# Questions and answers on a minibinder for a dioxygenase ferredoxin

What does the binder cover? It lies over a loop-built face of the target, where two histidines sit close to a stretch of lysine, leucine, proline and valine. That surface offers greasy side chains to pack against, positive charges to pair with, and exposed backbone to hydrogen bond. The target is the ferredoxin component of 3-phenylpropionate/trans-cinnamate dioxygenase from Chloroflexota, a protein that passes electrons to its partner enzyme. The binder is a small protein of 82 residues.

How is binding judged? Every verdict below comes from a computed estimate of the interface, and the structures are modelled too; nothing here has been measured.

Target sequence: MDEFVAVAQSNEIEEGVVKVVRVGEGPIGLTKIDGEYFAFADVCTHDDGPVAEGELDDYIIECPRHGAKFDIRTGKVKQLPAVVPIPVYDVKVEGDTVLVSKKPTALM
Starting binder sequence: SPYAYGLYLAIPVKFKDKALSYIRDALDNGFAVRWSIDEENVWVGVYVNSLRDLEKALDLLRKNFSKDEIKEITILIERLPQ

Each design below changes the running best, which is at first the starting binder.

1. What if R34→K + S36→F + E78→W are made together? On the binder's second strand, R34 hydrogen bonds to the backbone of target T45 and H46 and forms a salt bridge with D48. S36 bonds to the backbone of V83 and rests on V84, while E78, on strand 4, only grazes H46 and P81. The design is predicted to bind far more weakly, and the running best stays. The model finds no dependable placement, so no new contacts can be read. Large F in place of small S may be hard to fit beside V84.

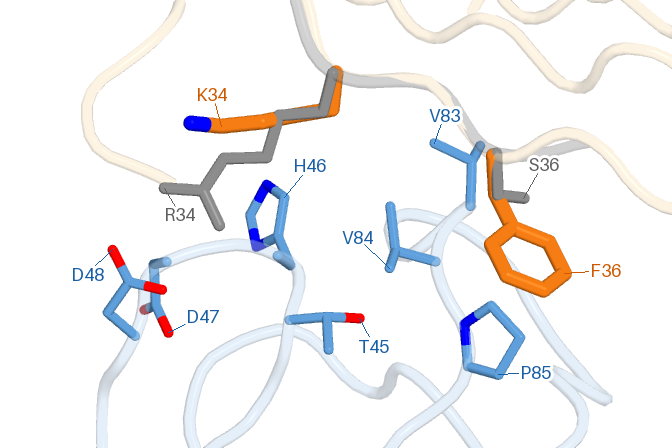
Close-up of R34→K and S36→F laid onto the earlier pose, with the old side chains gray, the new ones orange and target residues T45, H46, D48, V83, V84 and P85 among those in blue. Dashes in these pictures mark polar contacts in a single prediction; the text goes by what most predictions agree on, which may be fewer bonds.

2. Can R52→K + T74→E improve the contact with L80? Binder T74, on strand 4, packs against target L80; R52, on a helix, has no lasting contact with the target. This design is computed to be strongly unfavorable against the running best, and is dropped. Its pose cannot be trusted, so the new contacts are unknown. One possible reason is that a charged E suits greasy L80 less well than T does.

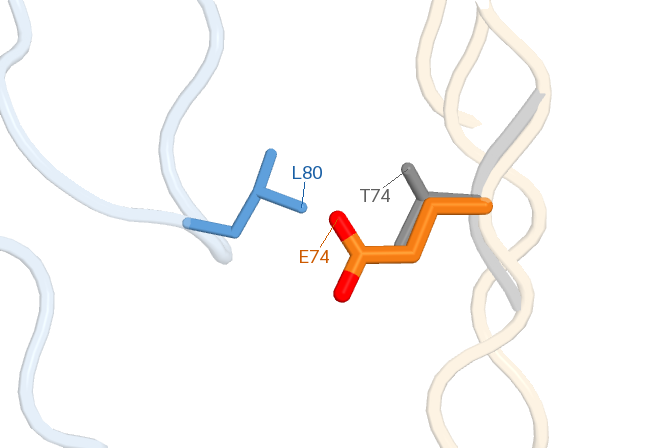
Close-up of T74→E laid onto the earlier pose, with target L80.

3. What do S1→E + S36→M + E39→D do? S1, in the binder's opening loop, packs on target H66 and hydrogen bonds to it through its own backbone. S36 holds the V83 backbone and touches V84, and E39 scarcely meets M108. The design is predicted to bind more weakly, so the running best is kept. No reliable pose emerges. M cannot replace the hydrogen bond that S36 makes with its side chain, which may contribute to the loss.

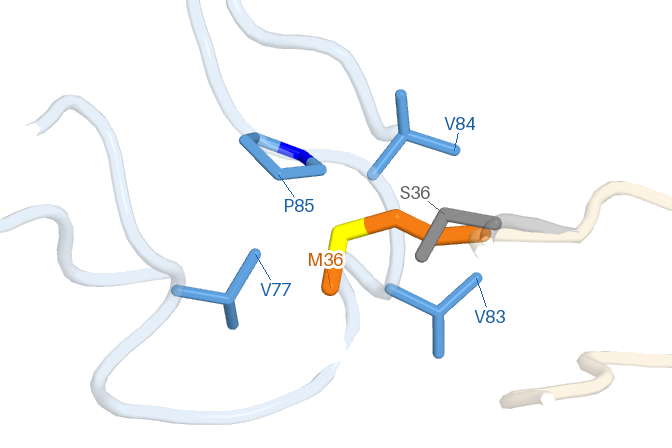
Close-up of S36→M laid onto the earlier pose, with target V77, V83, V84 and P85.

4. How does the interface respond to S1→Q + Y8→L + R34→H? The old S1 contacts H66, Y8 packs on L80, P81 and V83, and R34 holds T45, H46 and D48. The design is predicted to bind about as tightly as the running best, which is not replaced. The binder shifts: L8 now packs on V77 and L80, H34 on P81, and Q1 on nothing steady. W43 gains V84 and P85, and Y47 gains L80, while S36 loses the V83 backbone and T74 loses L80. The new packing probably offsets the lost polar contacts.

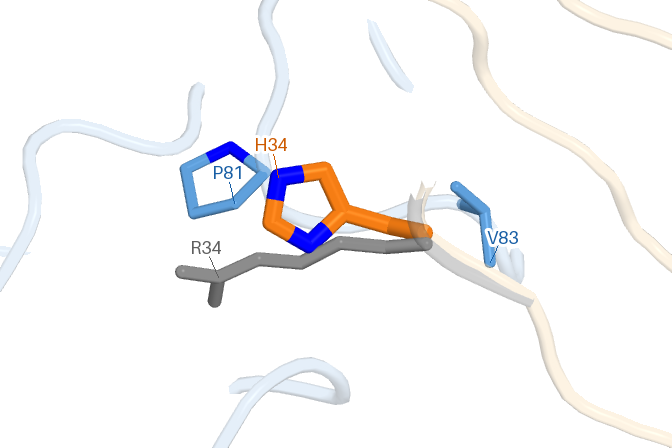
Close-up of R34→H, with the old binder laid onto the new pose and target P81 and V83 shown.

5. Would larger aromatics help, in S1→G + Y8→W + R34→Y? The residues replaced are the same three: S1 at H66, Y8 over L80, P81 and V83, and R34 at T45, H46 and D48. The design is computed to be unfavorable, and the running best remains. No pose is firm enough to show new contacts. Y34 lacks the positive charge that R34 offers D48, a plausible part of the cost.

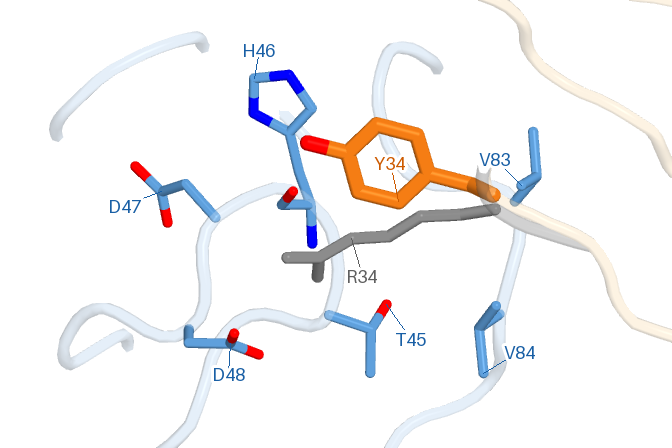
Close-up of R34→Y laid onto the earlier pose, with target T45, H46, D47, D48, V83 and V84.

6. What follows from R34→V + E39→M + E78→D? R34 still supplies its bonds to T45 and H46 and its salt bridge to D48, whereas E39 and E78 have only slight contact, with M108 and with H46 and P81. The design is predicted to bind far more weakly and is not carried forward. The model again gives no pose to rely on. V has neither charge nor a polar group in its side chain, so it cannot replace what R34 does.

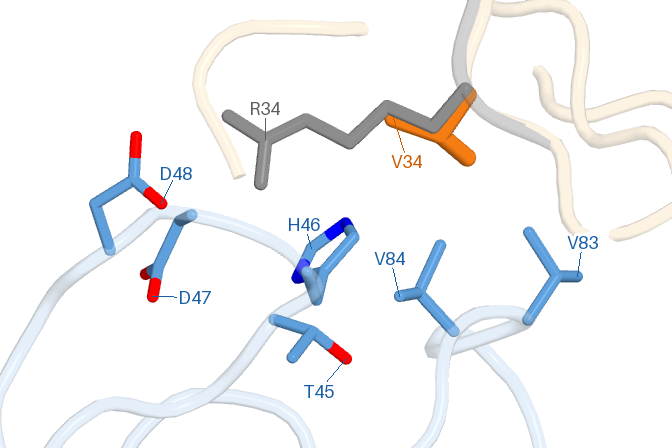
Close-up of R34→V laid onto the earlier pose, with target T45, H46, D47, D48, V83 and V84.

7. And S36→D + E39→Q + E78→K? S36 bonds to the V83 backbone and packs on V84; E39 and E78 hardly engage the target. This design is predicted to bind more tightly and becomes the running best. D36 packs on V84 and P85, binder K78 packs on H66, and Q39 finds no steady partner. Y8 now hydrogen bonds to H46 and packs on it, and A10 reaches L80. In exchange, S1 loses its bond to H66, and R34 loses the H46 backbone and D48. The added contacts at H46 and L80 may explain the gain, but no single edit can be credited.

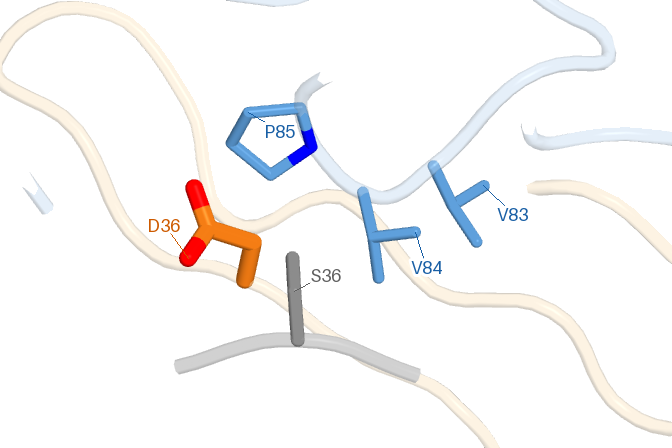
Close-up of S36→D, with target V83, V84 and P85.

8. Can strand 4 accept G45→N + T74→V + L76→E? G45, on strand 3, just touches V83; T74 packs on L80, and L76 on L80 and P81. The design is computed to be strongly unfavorable, and the running best is unchanged. No trustworthy placement results. A charged E where L76 met greasy L80 and P81 is a likely source of trouble.

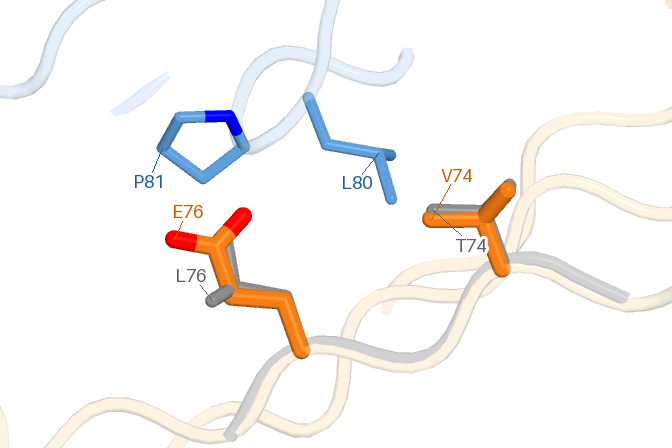
Close-up of L76→E and T74→V laid onto the earlier pose, with target L80 and P81.

9. What changes with D36→S + E40→Q + K78→E? D36 packs on V84 and P85, E40 lightly touches target K78, and binder K78 packs on H66. The design is predicted to bind more weakly, so all three edits are set aside. S36 recovers the V83 backbone bond and V84, E78 hydrogen bonds to H66, and R34 regains H46 and D48. Y47 also packs on H46. However, Y8 loses H46, A10 loses L80, and Q40 has no steady contact. Losing the negative charge of E40 near a lysine may matter, though the contacts do not settle it.

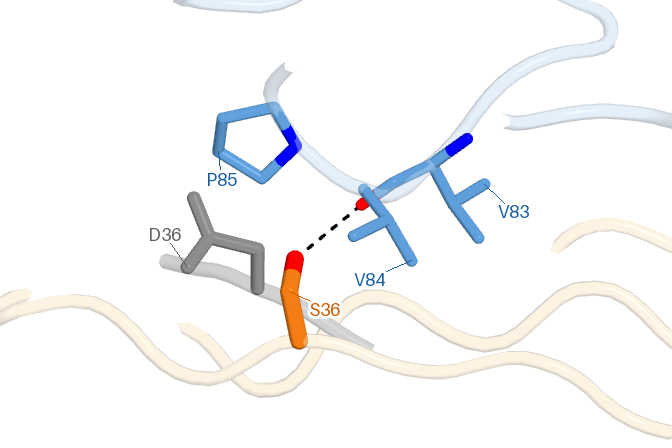
Close-up of D36→S, with target V83, V84 and P85.

10. Is there room to trim the greasy core with W43→Y + L76→V? W43, on strand 3, packs on V77, K78, L80 and V83 of the target, and L76 covers L80 and P81. The design is predicted to bind far more weakly; the running best holds. The new pose is too uncertain to describe. Both replacements are smaller, so they probably cover less of this surface.

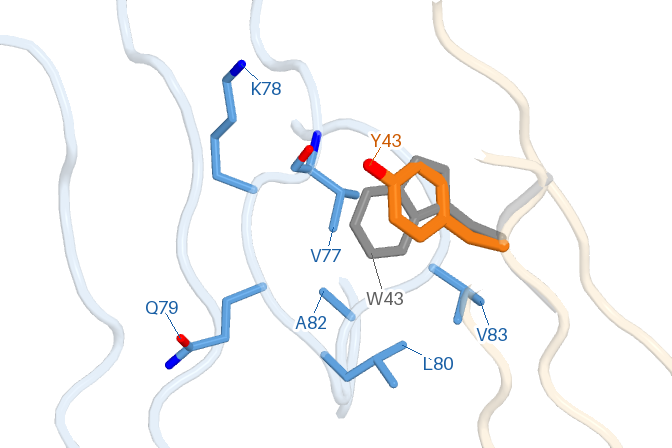
Close-up of W43→Y laid onto the earlier pose, with target V77, K78, Q79, L80, A82 and V83.

11. What about R34→L + V44→L? In the running best, R34 bonds to the T45 backbone and packs on V84, while V44 barely reaches V83. The design is computed to be strongly unfavorable and goes no further. No contacts can be assigned with confidence. L could still pack on V84 but cannot hydrogen bond to T45, which may be part of the problem.

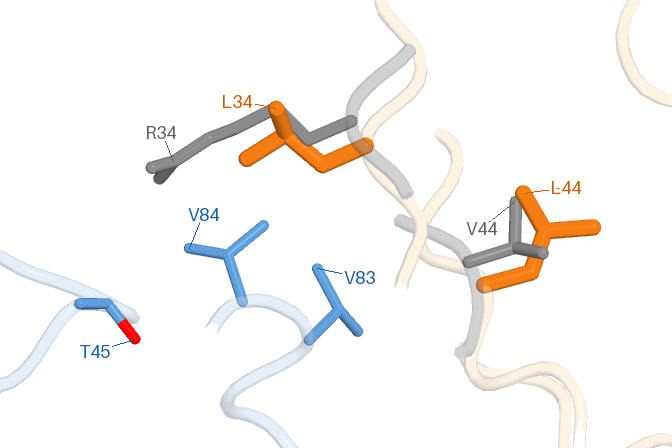
Close-up of R34→L and V44→L laid onto the earlier pose, with target T45, V83 and V84.

12. Does the interface take D36→E + E40→Y + K78→F? D36 rests on V84 and P85, E40 brushes target K78, and binder K78 lies on H66. The design is predicted to bind far more weakly, and the running best is retained. Its placement is unresolved. E keeps the charge of D but is longer, so size may be the difficulty at position 36.

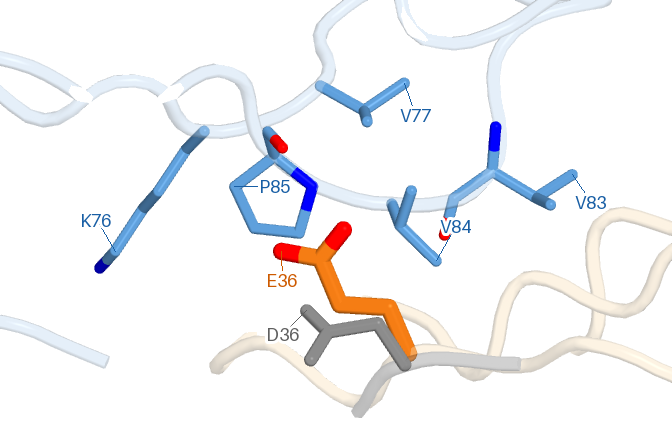
Close-up of D36→E laid onto the earlier pose, with target K76, V77, V83, V84 and P85.

13. What if the edits are Y8→R + K78→R? Y8 hydrogen bonds to H46 and packs on H46, L80 and P81, and binder K78 packs on H66. The design is computed to be strongly unfavorable, leaving the running best in place. The model offers no clear pose. R8 gives up an aromatic ring for a charge beside L80 and P81, a likely poor exchange.

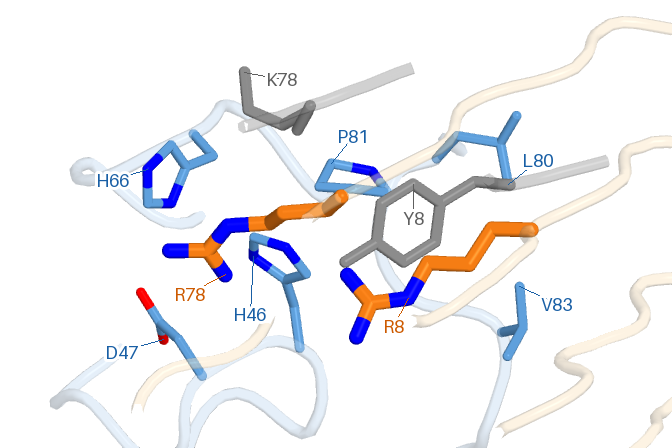
Close-up of Y8→R and K78→R, with target H46, D47, H66, L80, P81 and V83.

14. How do W35→F + D36→S + Q39→E fare? W35 grazes V83 and V84, D36 packs on V84 and P85, and Q39 has no steady contact. The design is predicted to bind more tightly, and it is the new running best. F35 grazes the same two valines. S36 hydrogen bonds to the V83 backbone through its side chain and also pairs with it backbone to backbone. E39 forms a salt bridge with K76. Opposite charges at K76 plausibly help, but the three edits cannot be separated.

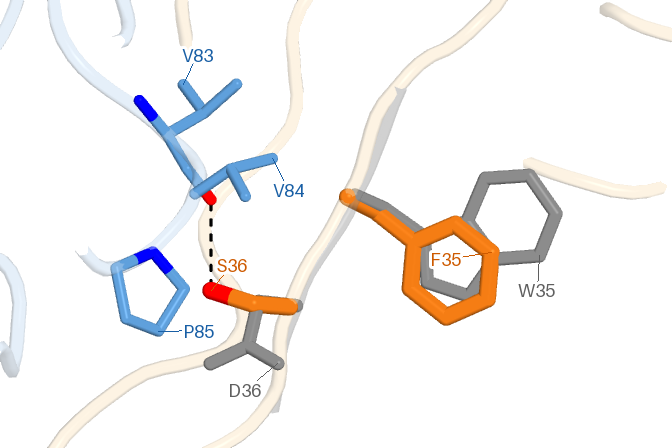
Close-up of D36→S and W35→F, with target V83, V84 and P85.

15. What is the effect of E40→A + T74→A + K78→E? E40 now forms a salt bridge with target K78, T74 packs on L80, and binder K78 packs on H66. The design is predicted to bind far more weakly, so none of the edits is kept. No pose is dependable. A40 has no charge to offer the target's lysine, one likely cost.

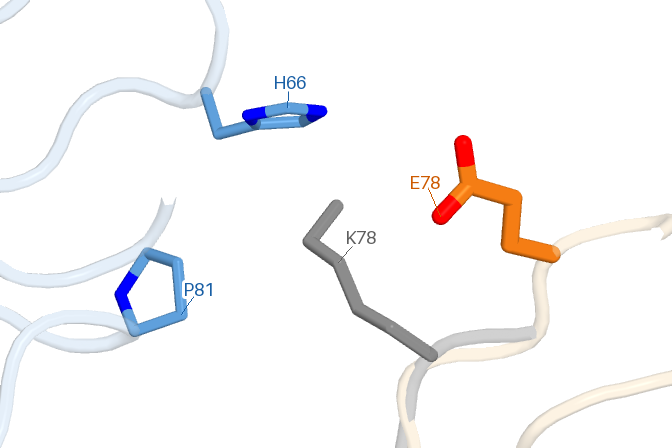
Close-up of K78→E laid onto the earlier pose, with target H66 and P81.

16. Will the interface bear more charge, as W43→E + G45→R + K78→D? W43 spans V77, K78, Q79, L80 and V83, G45 slightly touches V83, and binder K78 packs on H66. The design is computed to be strongly unfavorable, and the running best stands. New contacts cannot be read. E43 is far smaller than W and charged, so it probably cannot replace that broad greasy cover.

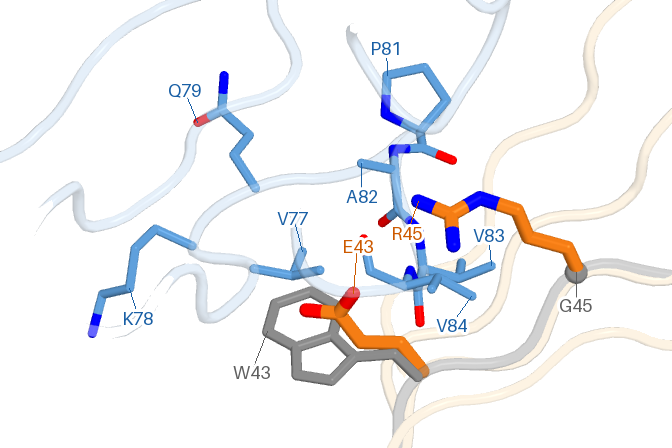
Close-up of W43→E and G45→R laid onto the earlier pose, with target V77, K78, Q79, P81, A82, V83 and V84.

17. What comes of T74→E + K78→E? T74 packs on L80, and binder K78 on H66. The design is predicted to bind more tightly and takes over as the running best. E74 keeps L80 and adds a hydrogen bond to Q79, while E78 trades H66 for a hydrogen bond to H46. The extra polar contacts may be the reason. T74→E also appears in design 2, beside R52→K and without F35, so its value seems to depend on its company.

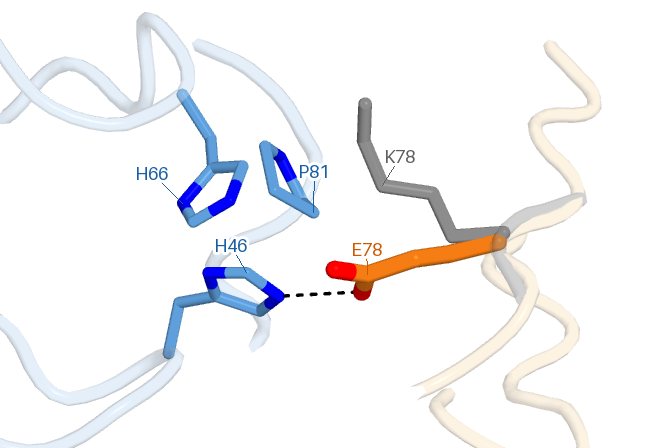
Close-up of K78→E, with target H46, H66 and P81.

18. What do L9→P + D38→N + V44→F bring? All three old residues are peripheral: L9 grazes L80, D38 grazes K76 and V77, and V44 grazes V83. The design is predicted to bind far more weakly, and the running best is kept. The pose is not reliable. Proline fits poorly within a strand, so P9 may disturb the binder itself.

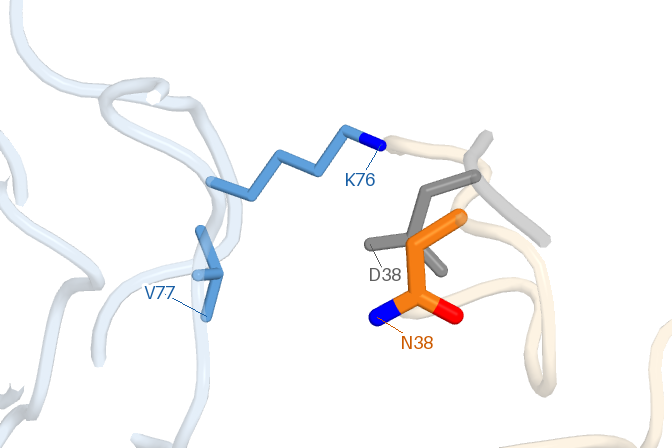
Close-up of D38→N laid onto the earlier pose, with target K76 and V77.

19. Can L9→I + L76→V + E78→D pass as near-equivalents? L9 brushes L80, L76 packs on L80 and P81, and E78 hydrogen bonds to H46. The design is predicted to bind more weakly, and the running best is not replaced. I9 still brushes L80 and D78 still bonds to H46, but V76 keeps only L80. Y8 gains V83, and S36 loses its backbone pairing with V83. The smaller V76 probably explains the missing P81 contact.

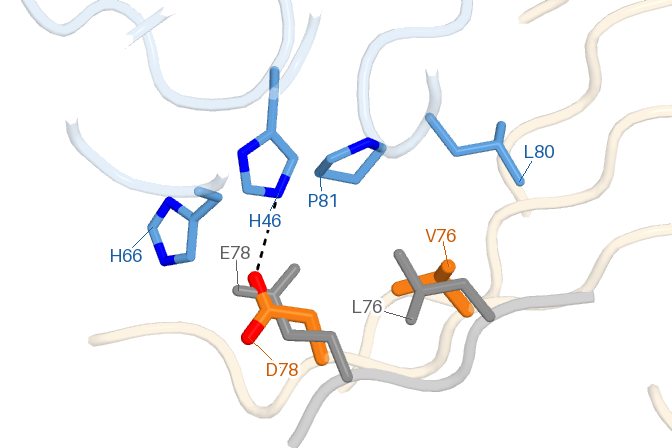
Close-up of L76→V and E78→D, with target H46, H66, L80 and P81.

Which design is best overall? Design 17 is, and it is predicted to bind far more tightly than the starting binder. Because several edits were later reversed, it differs from the start at only two positions, W35→F and T74→E.

Best binder sequence: SPYAYGLYLAIPVKFKDKALSYIRDALDNGFAVRFSIDEENVWVGVYVNSLRDLEKALDLLRKNFSKDEIKEIEILIERLPQ

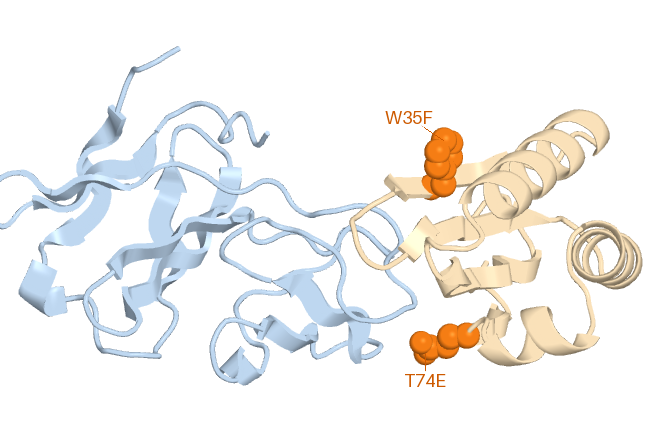
The whole final complex, with the target pale blue, the binder pale orange and the side chains that differ from the start as orange spheres.

What does this target want from a binder? The predictions favor a greasy center with polar contacts around it. W43 and L76 carry much of that center over V77, L80, P81 and V83, and the designs with a smaller or charged residue at either position all fall. Y8 adds an aromatic ring that packs on L80 and P81 and bonds to H46; L8 holds level in one shifted pose, while the designs with W8 or R8 fall.

Which polar positions matter? Position 36 favors a short polar side chain, S or D, next to V83 and V84; the designs with F, M or E there are all weaker. R34 is best kept for the T45 backbone and V84, although H34 appears in a design that breaks even, and the salt bridge to D48 looks dispensable. E39 and E40 suit the lysines K76 and K78, and every design that changes E40 loses ground. E74 can serve both L80 and Q79, but only in some settings. At position 78, E reaches H46 in the best design, and K also served in earlier running bests.

What should be avoided? The predictions speak against bulk at position 36, charge at 43 or 76, and loss of the negative charge at 40. All of this carries doubt, because every design combines edits and none tests a residue alone.